The target is ribosome-binding factor A from a Burkholderiaceae bacterium.

Target sequence: MKPATKPGRGLRIADQIQRDLAEMIQREVSVERAGLVTLTGVEVTPDYAHAKVYFTIIGAPVEAAQQILDNKAGYFHSLLFKRLTIHTIPRLTFVHDESVVRGIEIDRLIDQANKDLSG

Starting nanobody, the first reference, numbered sequentially along the chain as the target is: QVQLQESGGGLVQAGGSLRLSCAASGSTSSINVMGWYRQAPGKEREFVAGIFRGGHTNYADSVKGRFTISRDNDTVYLQMNSLKPEDTAVYYCAAAAPSEDDPYGYDIYWGQGTQVTVSS

Structure prediction before any mutation:
């Protein structure tokens, strides 16, 4: 009898991909061209054919970082092939994670309300 | 830790100029990059300009040739020329330094923002 809620092999692989890619990006991607890139998560499809790699960026246009990461996706795939012991290495798609800016919008609305009260 | 204080925002006619300043204080020696982001109502934050410790600068395509970022010690400036109504936004100063807890991550510090309004 198998456990009904076993965390899938995909969750373990996603964590490994994220750590390996973070190291690869730090070594292979110029911060002056792409900015300071941080990976925020990886989602792997159940068949392990595809992985979405979420990232944030500081210090450069997101479009530049996106293009540099996309251009290196095949290279990173080949490096992962050498490190991982799975039958299929997922094809990488880099996705910009915009969640960092949500807190600023809320703080702005609070500041507006405070100005009304101080009048 | 790093504190950022912006100044220089305001109301200006299209075609005009403004100069924003951002003063950093605290543990500023570890800062890798400082820069400016902006957020217009109903839109997501977007990168405007950045300056790295070594002097390298980056600009969003929408501001190239009109905006100039510069640094004098721990103060970063944004000279904004030929302003357009679409430049209207809250402008936020940002700084990033290596995270102590994540060898591949960065701590990001934000100012409170300064409003820039460009009337047509």

Both the structures and the binding outcomes below were computed by a model; none was measured in an experiment.

## Candidate 1: positions 33, 50, 104 and 106

This candidate combined four mutations: Val33 to Ile in CDR1, Gly50 to Asn in CDR2, and Tyr104 to Phe and Tyr106 to Val in CDR3. In the reference, Val33 packed against target Leu36 and Ile58, and Gly50 only grazed target Gly59. Tyr104 lay over target Ala22, Glu23 and Gln26, while Tyr106 covered target Leu36.

The candidate came out far behind in the prediction, so the reference stayed. The model gave no dependable pose for the new side chains. Losing the aromatic ring at 106 may have contributed, but four changes at once cannot be separated.

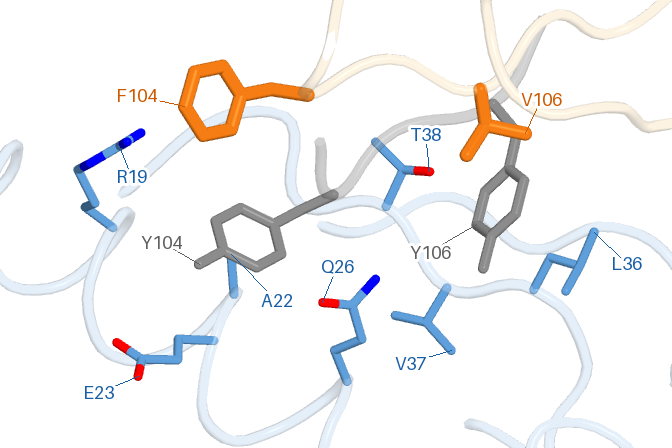
Tyr104 to Phe and Tyr106 to Val, laid onto the earlier pose, with the old side chains gray, the new ones orange and target residues including Ala22, Gln26 and Leu36 blue. Each close-up shows one of several predicted models, with close polar atoms joined by dashes; a bond that most other predictions lack is treated as absent in the text.

## Candidate 2: positions 33, 59, 96 and 105

Val33 to Ile returned, now with Tyr59 to Phe in CDR2 and Ala96 to Tyr and Gly105 to Arg in CDR3. Val33 touched target Leu36 and Ile58, and Ala96 also sat against Ile58. Tyr59 and Gly105 made only marginal contact, with target Pro61 and Thr38 respectively.

This was a much poorer predicted binder, and the reference did not change. No reliable pose came with it. Swapping the small Ala96 for a bulky tyrosine may have crowded the area near Ile58, though any of the four mutations could be responsible.

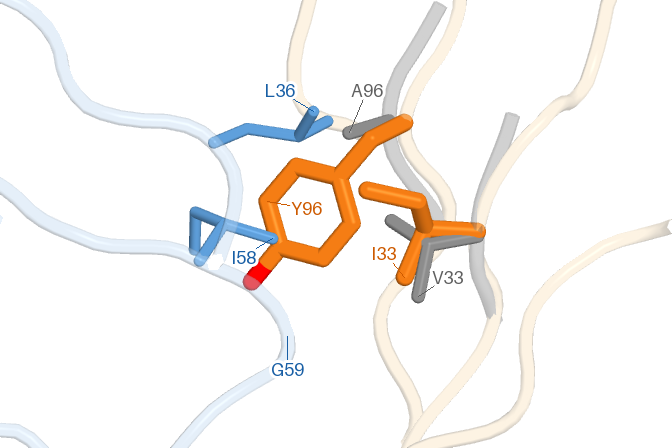
Val33 to Ile and Ala96 to Tyr, laid onto the earlier pose, near target Leu36, Ile58 and Gly59.

## Candidate 3: positions 52 and 59

Two CDR2 mutations were paired: Phe52 to Asn and Tyr59 to Pro. Phe52 packed on target Val31, Gly35, Leu36 and Gly59. Tyr59 again made only slight contact with target Pro61.

Predicted affinity decreased, plainly though not as sharply as before, and the reference was kept. The new contacts could not be placed with confidence. Asparagine is smaller and more polar than phenylalanine, so lost hydrophobic packing is a likely factor, with the effect of Pro59 unresolved.

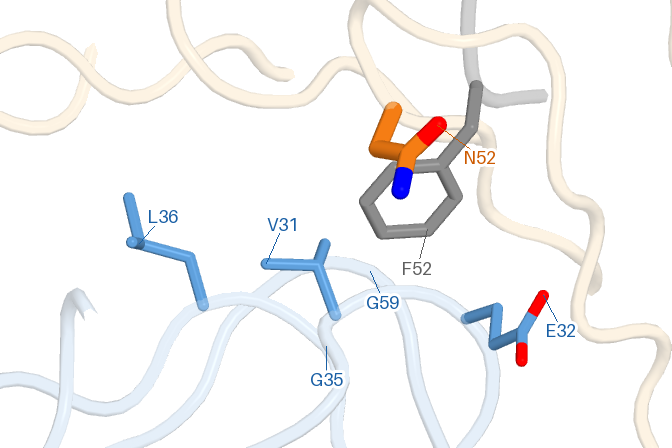
Phe52 to Asn, with target Val31, Glu32, Gly35, Leu36 and Gly59.

## Candidate 4: positions 53 and 106

Arg53 to Ser in CDR2 was joined by Tyr106 to Leu in CDR3. Arg53 had no steady partner on the target, whereas Tyr106 packed on target Leu36.

The pair was predicted to destabilize the complex strongly, leaving the reference in place. The pose was too uncertain to read new contacts from. Leucine is hydrophobic but lacks tyrosine's ring and hydroxyl, which may matter here; the serine's share is unknown.

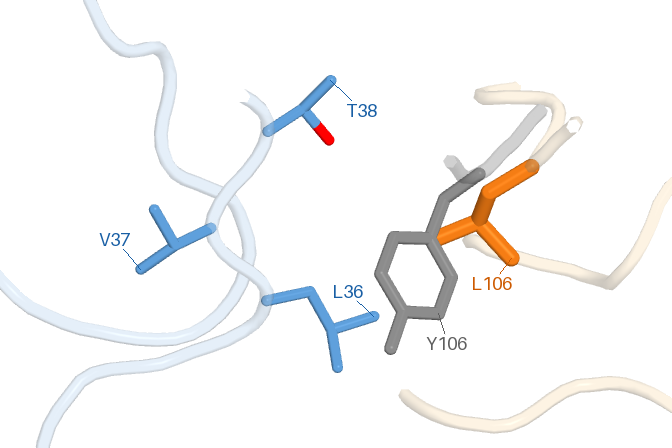
Tyr106 to Leu, laid onto the earlier pose, near target Leu36, Val37 and Thr38.

## Candidate 5: positions 96 and 106

Both mutations were in CDR3: Ala96 to Val and Tyr106 to Gln. Ala96 rested on target Ile58, and Tyr106 on target Leu36.

The modelled interaction became far weaker, and the reference carried on unchanged. Again there was no trustworthy placement of the new residues. Glutamine offers polarity but no aromatic surface for Leu36, a possible cause that cannot be separated from the added bulk at 96.

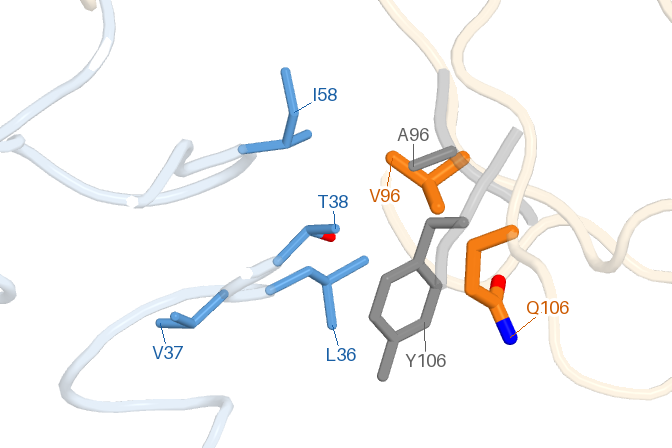
Tyr106 to Gln and Ala96 to Val, laid onto the earlier pose, near target Leu36, Val37, Thr38 and Ile58.

## Candidate 6: positions 32 and 108

Asn32 to Met in CDR1 was combined with Ile108 to Tyr in CDR3. Asn32 only brushed target Leu36, while Ile108 packed on target Ile58.

This candidate came out ahead in the prediction and became the reference, carrying both mutations forward. Met32 now packed on Leu36. The Tyr108 side chain hydrogen-bonded to Thr38 and to the backbone of Leu36, Thr38 and Thr56, and packed on Ile57 and Ile58. A side chain both aromatic and polar probably suited this mixed surface, but Met32 may share the credit.

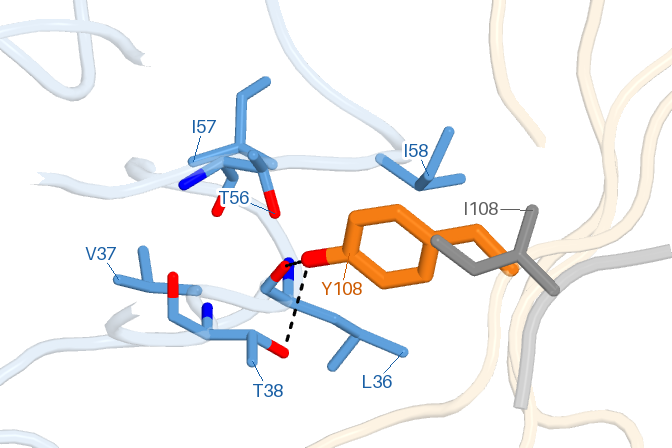
Ile108 to Tyr, with target Leu36, Val37, Thr38, Thr56, Ile57 and Ile58.

## Candidate 7: positions 59 and 108

Tyr59 to Gln was tested with Tyr108 to Trp. Tyr59 grazed target Pro61; Tyr108 had the hydrogen bonds and isoleucine packing just described.

Predicted affinity decreased greatly, so Tyr59 and Tyr108 stayed in the reference. Trp108 still packed on target Ile57 and Ile58 but made none of the hydrogen bonds, and Gln59 touched Pro61 as lightly as before. The lost polar contacts are a reasonable explanation, although the two mutations were not tested apart.

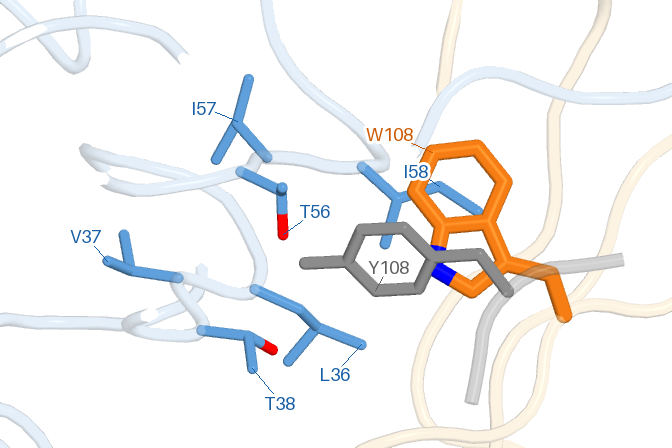
Tyr108 to Trp, with target Leu36, Val37, Thr38, Thr56, Ile57 and Ile58.

## Candidate 8: positions 58, 94, 104 and 108

Four mutations were made together: Asn58 to Asp, Ala94 to Ser, Tyr104 to Phe and Tyr108 to Trp. The Asn58 side chain hydrogen-bonded to the backbone of target Glu32 and Gly59 and packed on Ala60. Ala94 skimmed target Ile58, Tyr104 covered Ala22, Glu23 and Gln26, and Tyr108 held its polar and hydrophobic contacts.

It was a far poorer predicted binder, and the reference remained. No pose was firm enough to interpret. A negative Asp58 close to target Glu32 may have been unfavorable, but the set gives no way to isolate it.

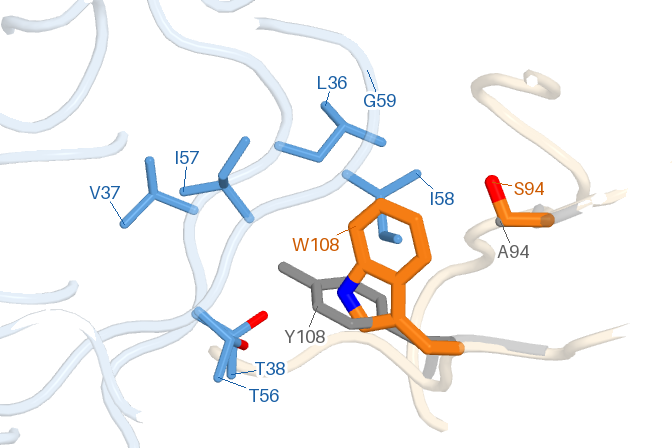
Tyr108 to Trp and Ala94 to Ser, laid onto the earlier pose, near target residues including Thr38, Thr56 and Ile58.

## Candidate 9: position 33

A single CDR1 mutation was tried, Val33 to Phe. In the current reference, Val33 packed on target Leu36.

The mutation was predicted to stabilize the complex, and Phe33 joined the reference. It packed on target Ile58 and Gly59 instead of Leu36. Tyr108 lost its hydrogen bonds to the Leu36 backbone and the Thr38 side chain, yet the prediction still improved. The larger aromatic surface of phenylalanine likely outweighed that loss.

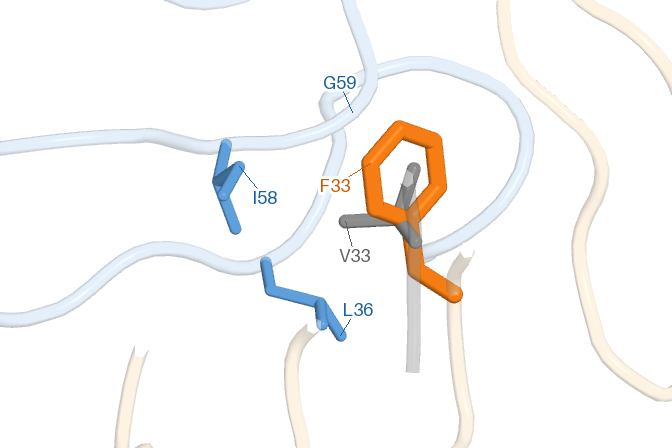
Val33 to Phe, with target Leu36, Ile58 and Gly59.

## Candidate 10: positions 54, 104, 105 and 108

This candidate changed Gly54 to Ser in CDR2, and Tyr104 to Thr, Gly105 to Ile and Tyr108 to Lys in CDR3. Gly54 had no steady target contact, and Gly105 only skimmed target Thr38. Tyr104 packed on target Ala22, Glu23 and Gln26; Tyr108 hydrogen-bonded to Thr56 and packed on Ile58.

The modelled interaction got stronger, and all four mutations entered the reference. Ser54 hydrogen-bonded to target Glu32, and Ile105 packed on Thr38. Thr104 kept Ala22 and Gln26 but not Glu23, while Lys108 preserved both contacts of Tyr108. The additions at 54 and 105 may explain the gain, but no single mutation can claim it.

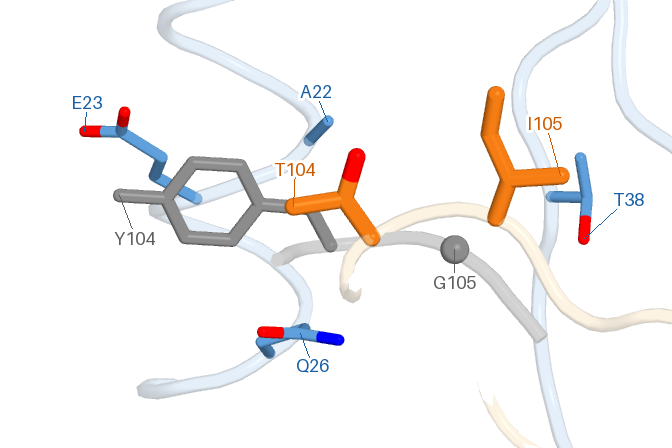
Tyr104 to Thr and Gly105 to Ile, with target Ala22, Glu23, Gln26 and Thr38.

## Candidate 11: positions 33, 58, 59 and 106

Phe33 to Ile, Asn58 to Ser, Tyr59 to Val and Tyr106 to Phe were combined. Phe33 packed on target Ile58 and Gly59, Asn58 hydrogen-bonded to the backbone of Glu32 and Gly59, and Tyr59 grazed Pro61. Tyr106 now hydrogen-bonded to target Gln26 through its side chain and to Thr38 through its backbone, and packed on Leu36 and Val37.

The candidate fell far behind in the prediction; the reference was retained. Its pose was not dependable. Phe106 keeps the ring but cannot replace the hydroxyl's hydrogen bond, one plausible weakness among four changes.

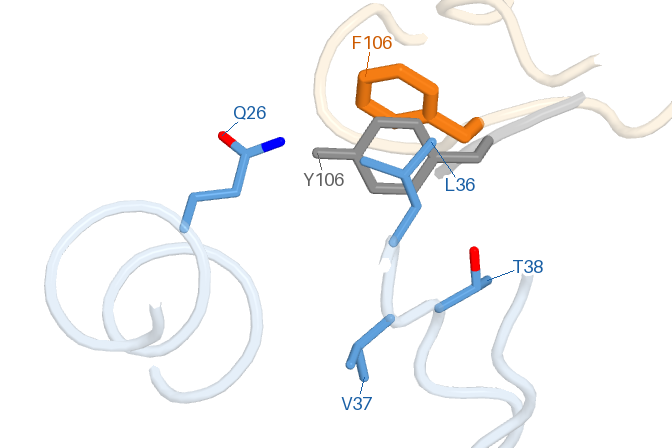
Tyr106 to Phe, laid onto the earlier pose, near target Gln26, Leu36, Val37 and Thr38.

## Candidate 12: position 106

Tyr106 to Asn was tested alone. The tyrosine packed on target Leu36 and Val37, with a side-chain hydrogen bond to Gln26 and a backbone one to Thr38.

This one mutation was predicted to destabilize the complex severely, so Tyr106 stayed. Asn106 kept the Leu36 contact and the backbone bond, and even added a side-chain hydrogen bond to Thr38. It lost Gln26 and Val37, however. A small polar side chain probably could not make up for the missing aromatic surface.

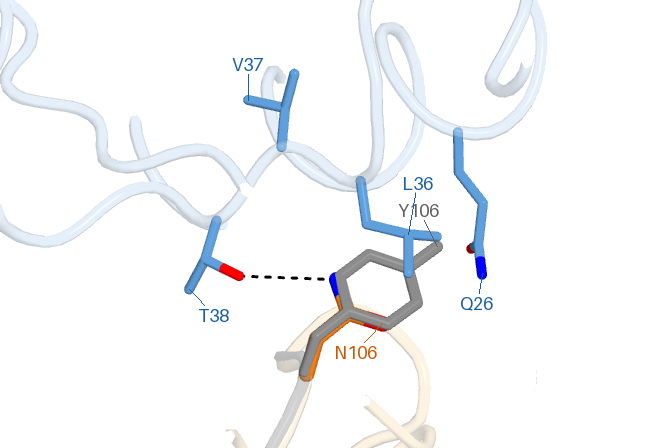
Tyr106 to Asn, with target Gln26, Leu36, Val37 and Thr38.

## Candidate 13: positions 52 and 54

Two CDR2 mutations were made, Phe52 to Ile and Ser54 to Ala. Phe52 packed on target Val31, Glu32, Leu36 and Gly59, and Ser54 hydrogen-bonded to Glu32.

Predicted affinity decreased sharply, and neither mutation was adopted. The binder's pose shifted, Ile52 packed only on Glu32, and Ala54 had no steady contact. Less aromatic surface and a missing hydroxyl both fit the result, in proportions the pair cannot reveal.

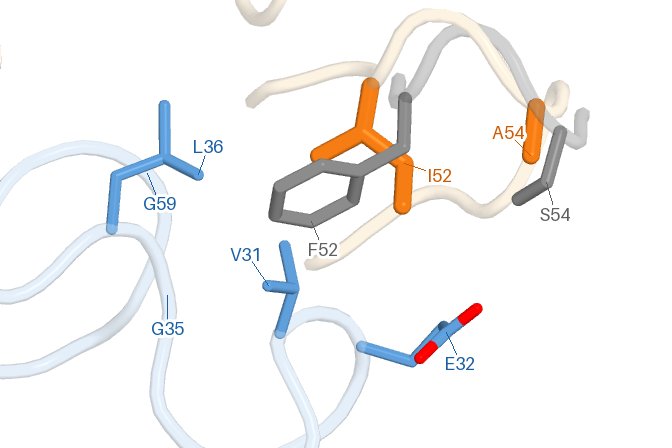
Phe52 to Ile and Ser54 to Ala, with target Val31, Glu32, Gly35, Leu36 and Gly59.

## Candidate 14: position 33

Phe33 to Ile was now tested by itself. Phe33 packed on target Ile58 and Gly59.

The result was a much poorer predicted binder, and Phe33 was kept. Ile33 touched Leu36 and Gly59 but no longer Ile58. Elsewhere, Phe52 lost its packing on Gly59 and Ile105 its packing on Thr38. Isoleucine is hydrophobic but not aromatic, so the ring itself seems to matter here.

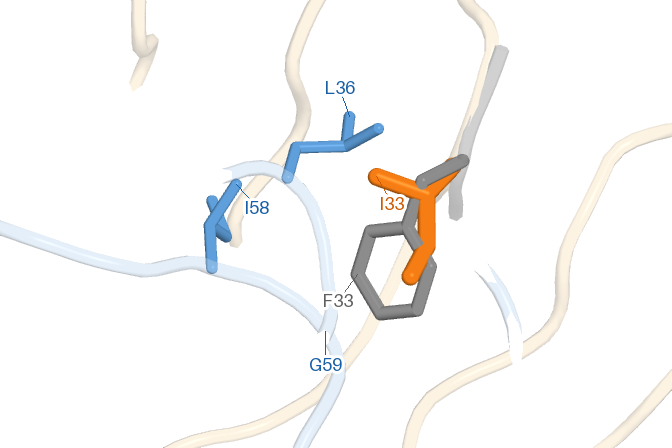
Phe33 to Ile, with target Leu36, Ile58 and Gly59.

## Candidate 15: positions 54 and 94

Ser54 to Thr in CDR2 was paired with Ala94 to Asn near the start of CDR3. Ser54 hydrogen-bonded to target Glu32; Ala94 barely met target Ile58.

The modelled interaction became much weaker, and the reference held. With no reliable pose, the contacts do not explain the drop. Threonine keeps a hydroxyl, so losing that group cannot be the reason.

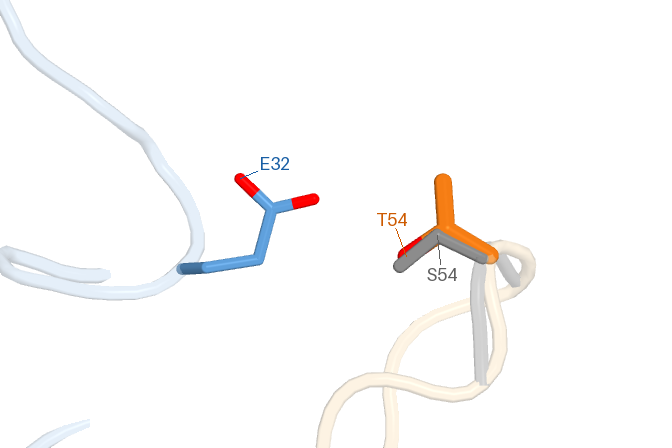
Ser54 to Thr, laid onto the earlier pose, near target Glu32.

## Candidate 16: position 106

Tyr106 to Leu was tried without a partner this time. Tyr106 still had its side-chain bond to target Gln26, its backbone bond to Thr38 and its packing on Leu36 and Val37.

It came out far behind in the prediction, and the tyrosine remained. Leu106 packed only on Leu36. Nearby, Met32 lost Leu36, Thr104 lost Ala22, and the backbone bond from Pro103 to Gln26 disappeared. Binder Glu44 gained a salt bridge with target Arg102, which evidently did not compensate. Hydrophobicity without a ring or hydroxyl appears insufficient.

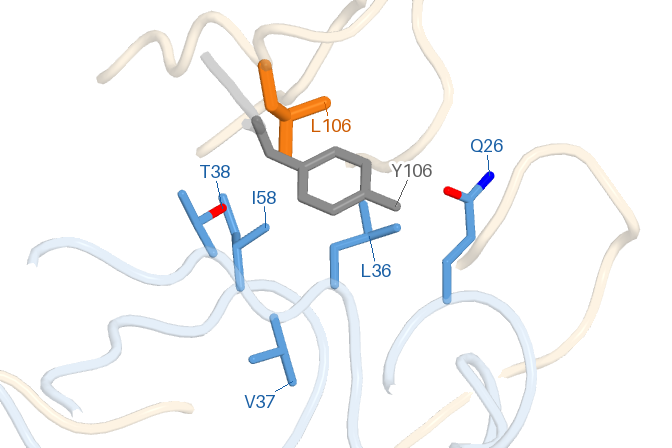
Tyr106 to Leu, with target Gln26, Leu36, Val37, Thr38 and Ile58.

## Candidate 17: positions 32, 52, 105 and 108

The mutations were Met32 to Gly, Phe52 to Tyr, Ile105 to His and Lys108 to Tyr. Met32 packed on target Leu36, Phe52 on Val31, Glu32, Leu36 and Gly59, and Ile105 on Thr38. Lys108 hydrogen-bonded to Thr56 and packed on Ile58.

The combination was predicted to destabilize the complex strongly, so the reference was unchanged. No pose could be trusted. Glycine has no side chain to cover Leu36, which may be part of the problem, but the four effects remain entangled.

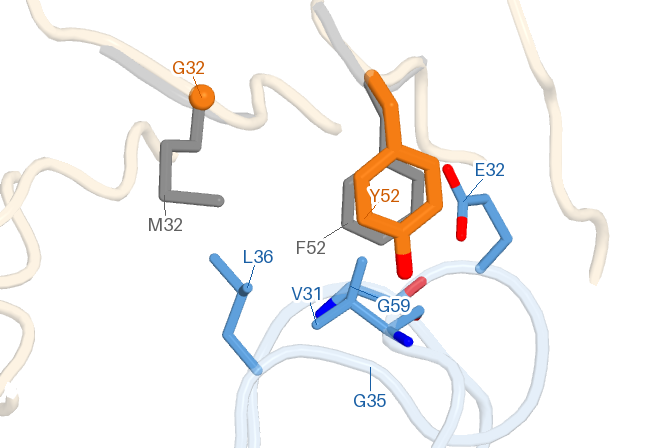
Phe52 to Tyr and Met32 to Gly, laid onto the earlier pose, near target Val31, Glu32, Gly35, Leu36 and Gly59.

## Candidate 18: positions 52, 96, 104 and 106

Phe52 to Tyr was combined with Ala96 to Glu, Thr104 to Val and Tyr106 to Gln. Phe52 and Tyr106 had the broad contacts already described, Ala96 packed on target Ile58, and Thr104 packed on Ala22 and Gln26.

Predicted affinity decreased greatly, and the reference stood. The model offered no firm pose. Placing a charged glutamate against hydrophobic Ile58 is a likely liability, though not one this set isolates.

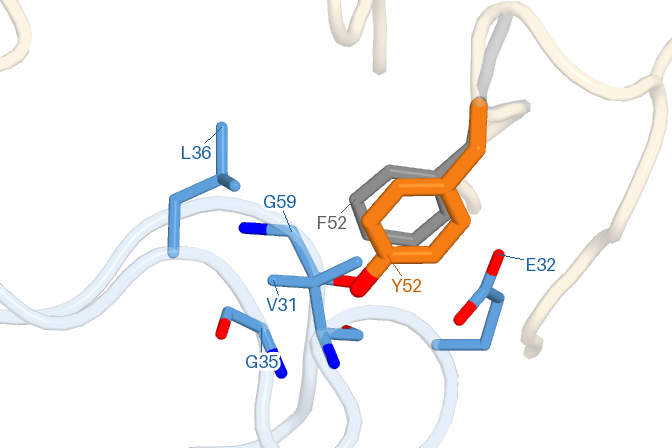
Phe52 to Tyr, laid onto the earlier pose, near target Val31, Glu32, Gly35, Leu36 and Gly59.

## The best design and what this target wants

The best predicted binder was candidate 10, far ahead of the starting nanobody in the prediction, with a moderately confident interface. It carries Met32, Phe33, Ser54, Thr104, Ile105 and Lys108.

Final design: QVQLQESGGGLVQAGGSLRLSCAASGSTSSIMFMGWYRQAPGKEREFVAGIFRSGHTNYADSVKGRFTISRDNDTVYLQMNSLKPEDTAVYYCAAAAPSEDDPTIYDKYWGQGTQVTVSS

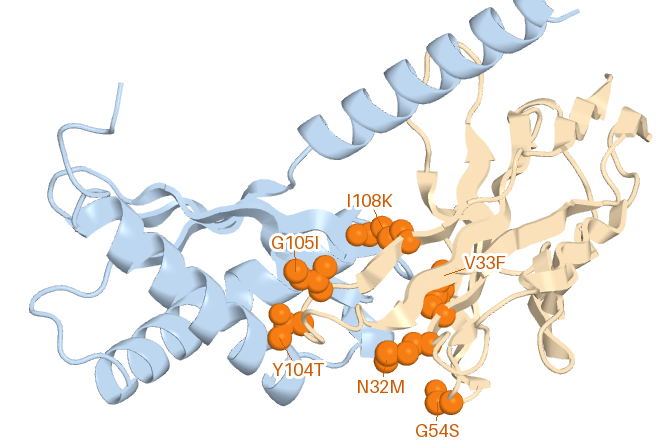
The whole final complex, with the target pale blue, the binder pale orange and the side chains that differ from the start shown as orange spheres.

The predictions favor aromatic anchors on the target's hydrophobic strands. Tyr106 is the clearest: Leu and Asn each failed there alone, and Val, Gln and Phe failed in combinations, so both ring and hydroxyl seem useful against Leu36, Val37 and Gln26. Position 33 favors Phe, which beat Val and Ile in single tests. Phe52 also looks worth keeping, since Asn, Ile and Tyr all fell behind there, though never alone.

Around these anchors, the advice is more tentative. Position 108 seems to suit a side chain that can pack on Ile58 and hydrogen-bond to Thr56, as Tyr and Lys did; Trp lost both times, with other changes present. Met32 covers Leu36, Ile105 packs on Thr38, and Ser54 reaches Glu32, but each arrived alongside other mutations. Asn58 makes useful backbone-directed hydrogen bonds, and Asp and Ser fared poorly there in combinations.

The predictions advise against enlarging or charging Ala96 beside Ile58, again from combined mutations only. Negative charge near target Glu32 and Glu98 also deserves caution: binder Glu44 already sits close to Glu98, and changing it remains untested.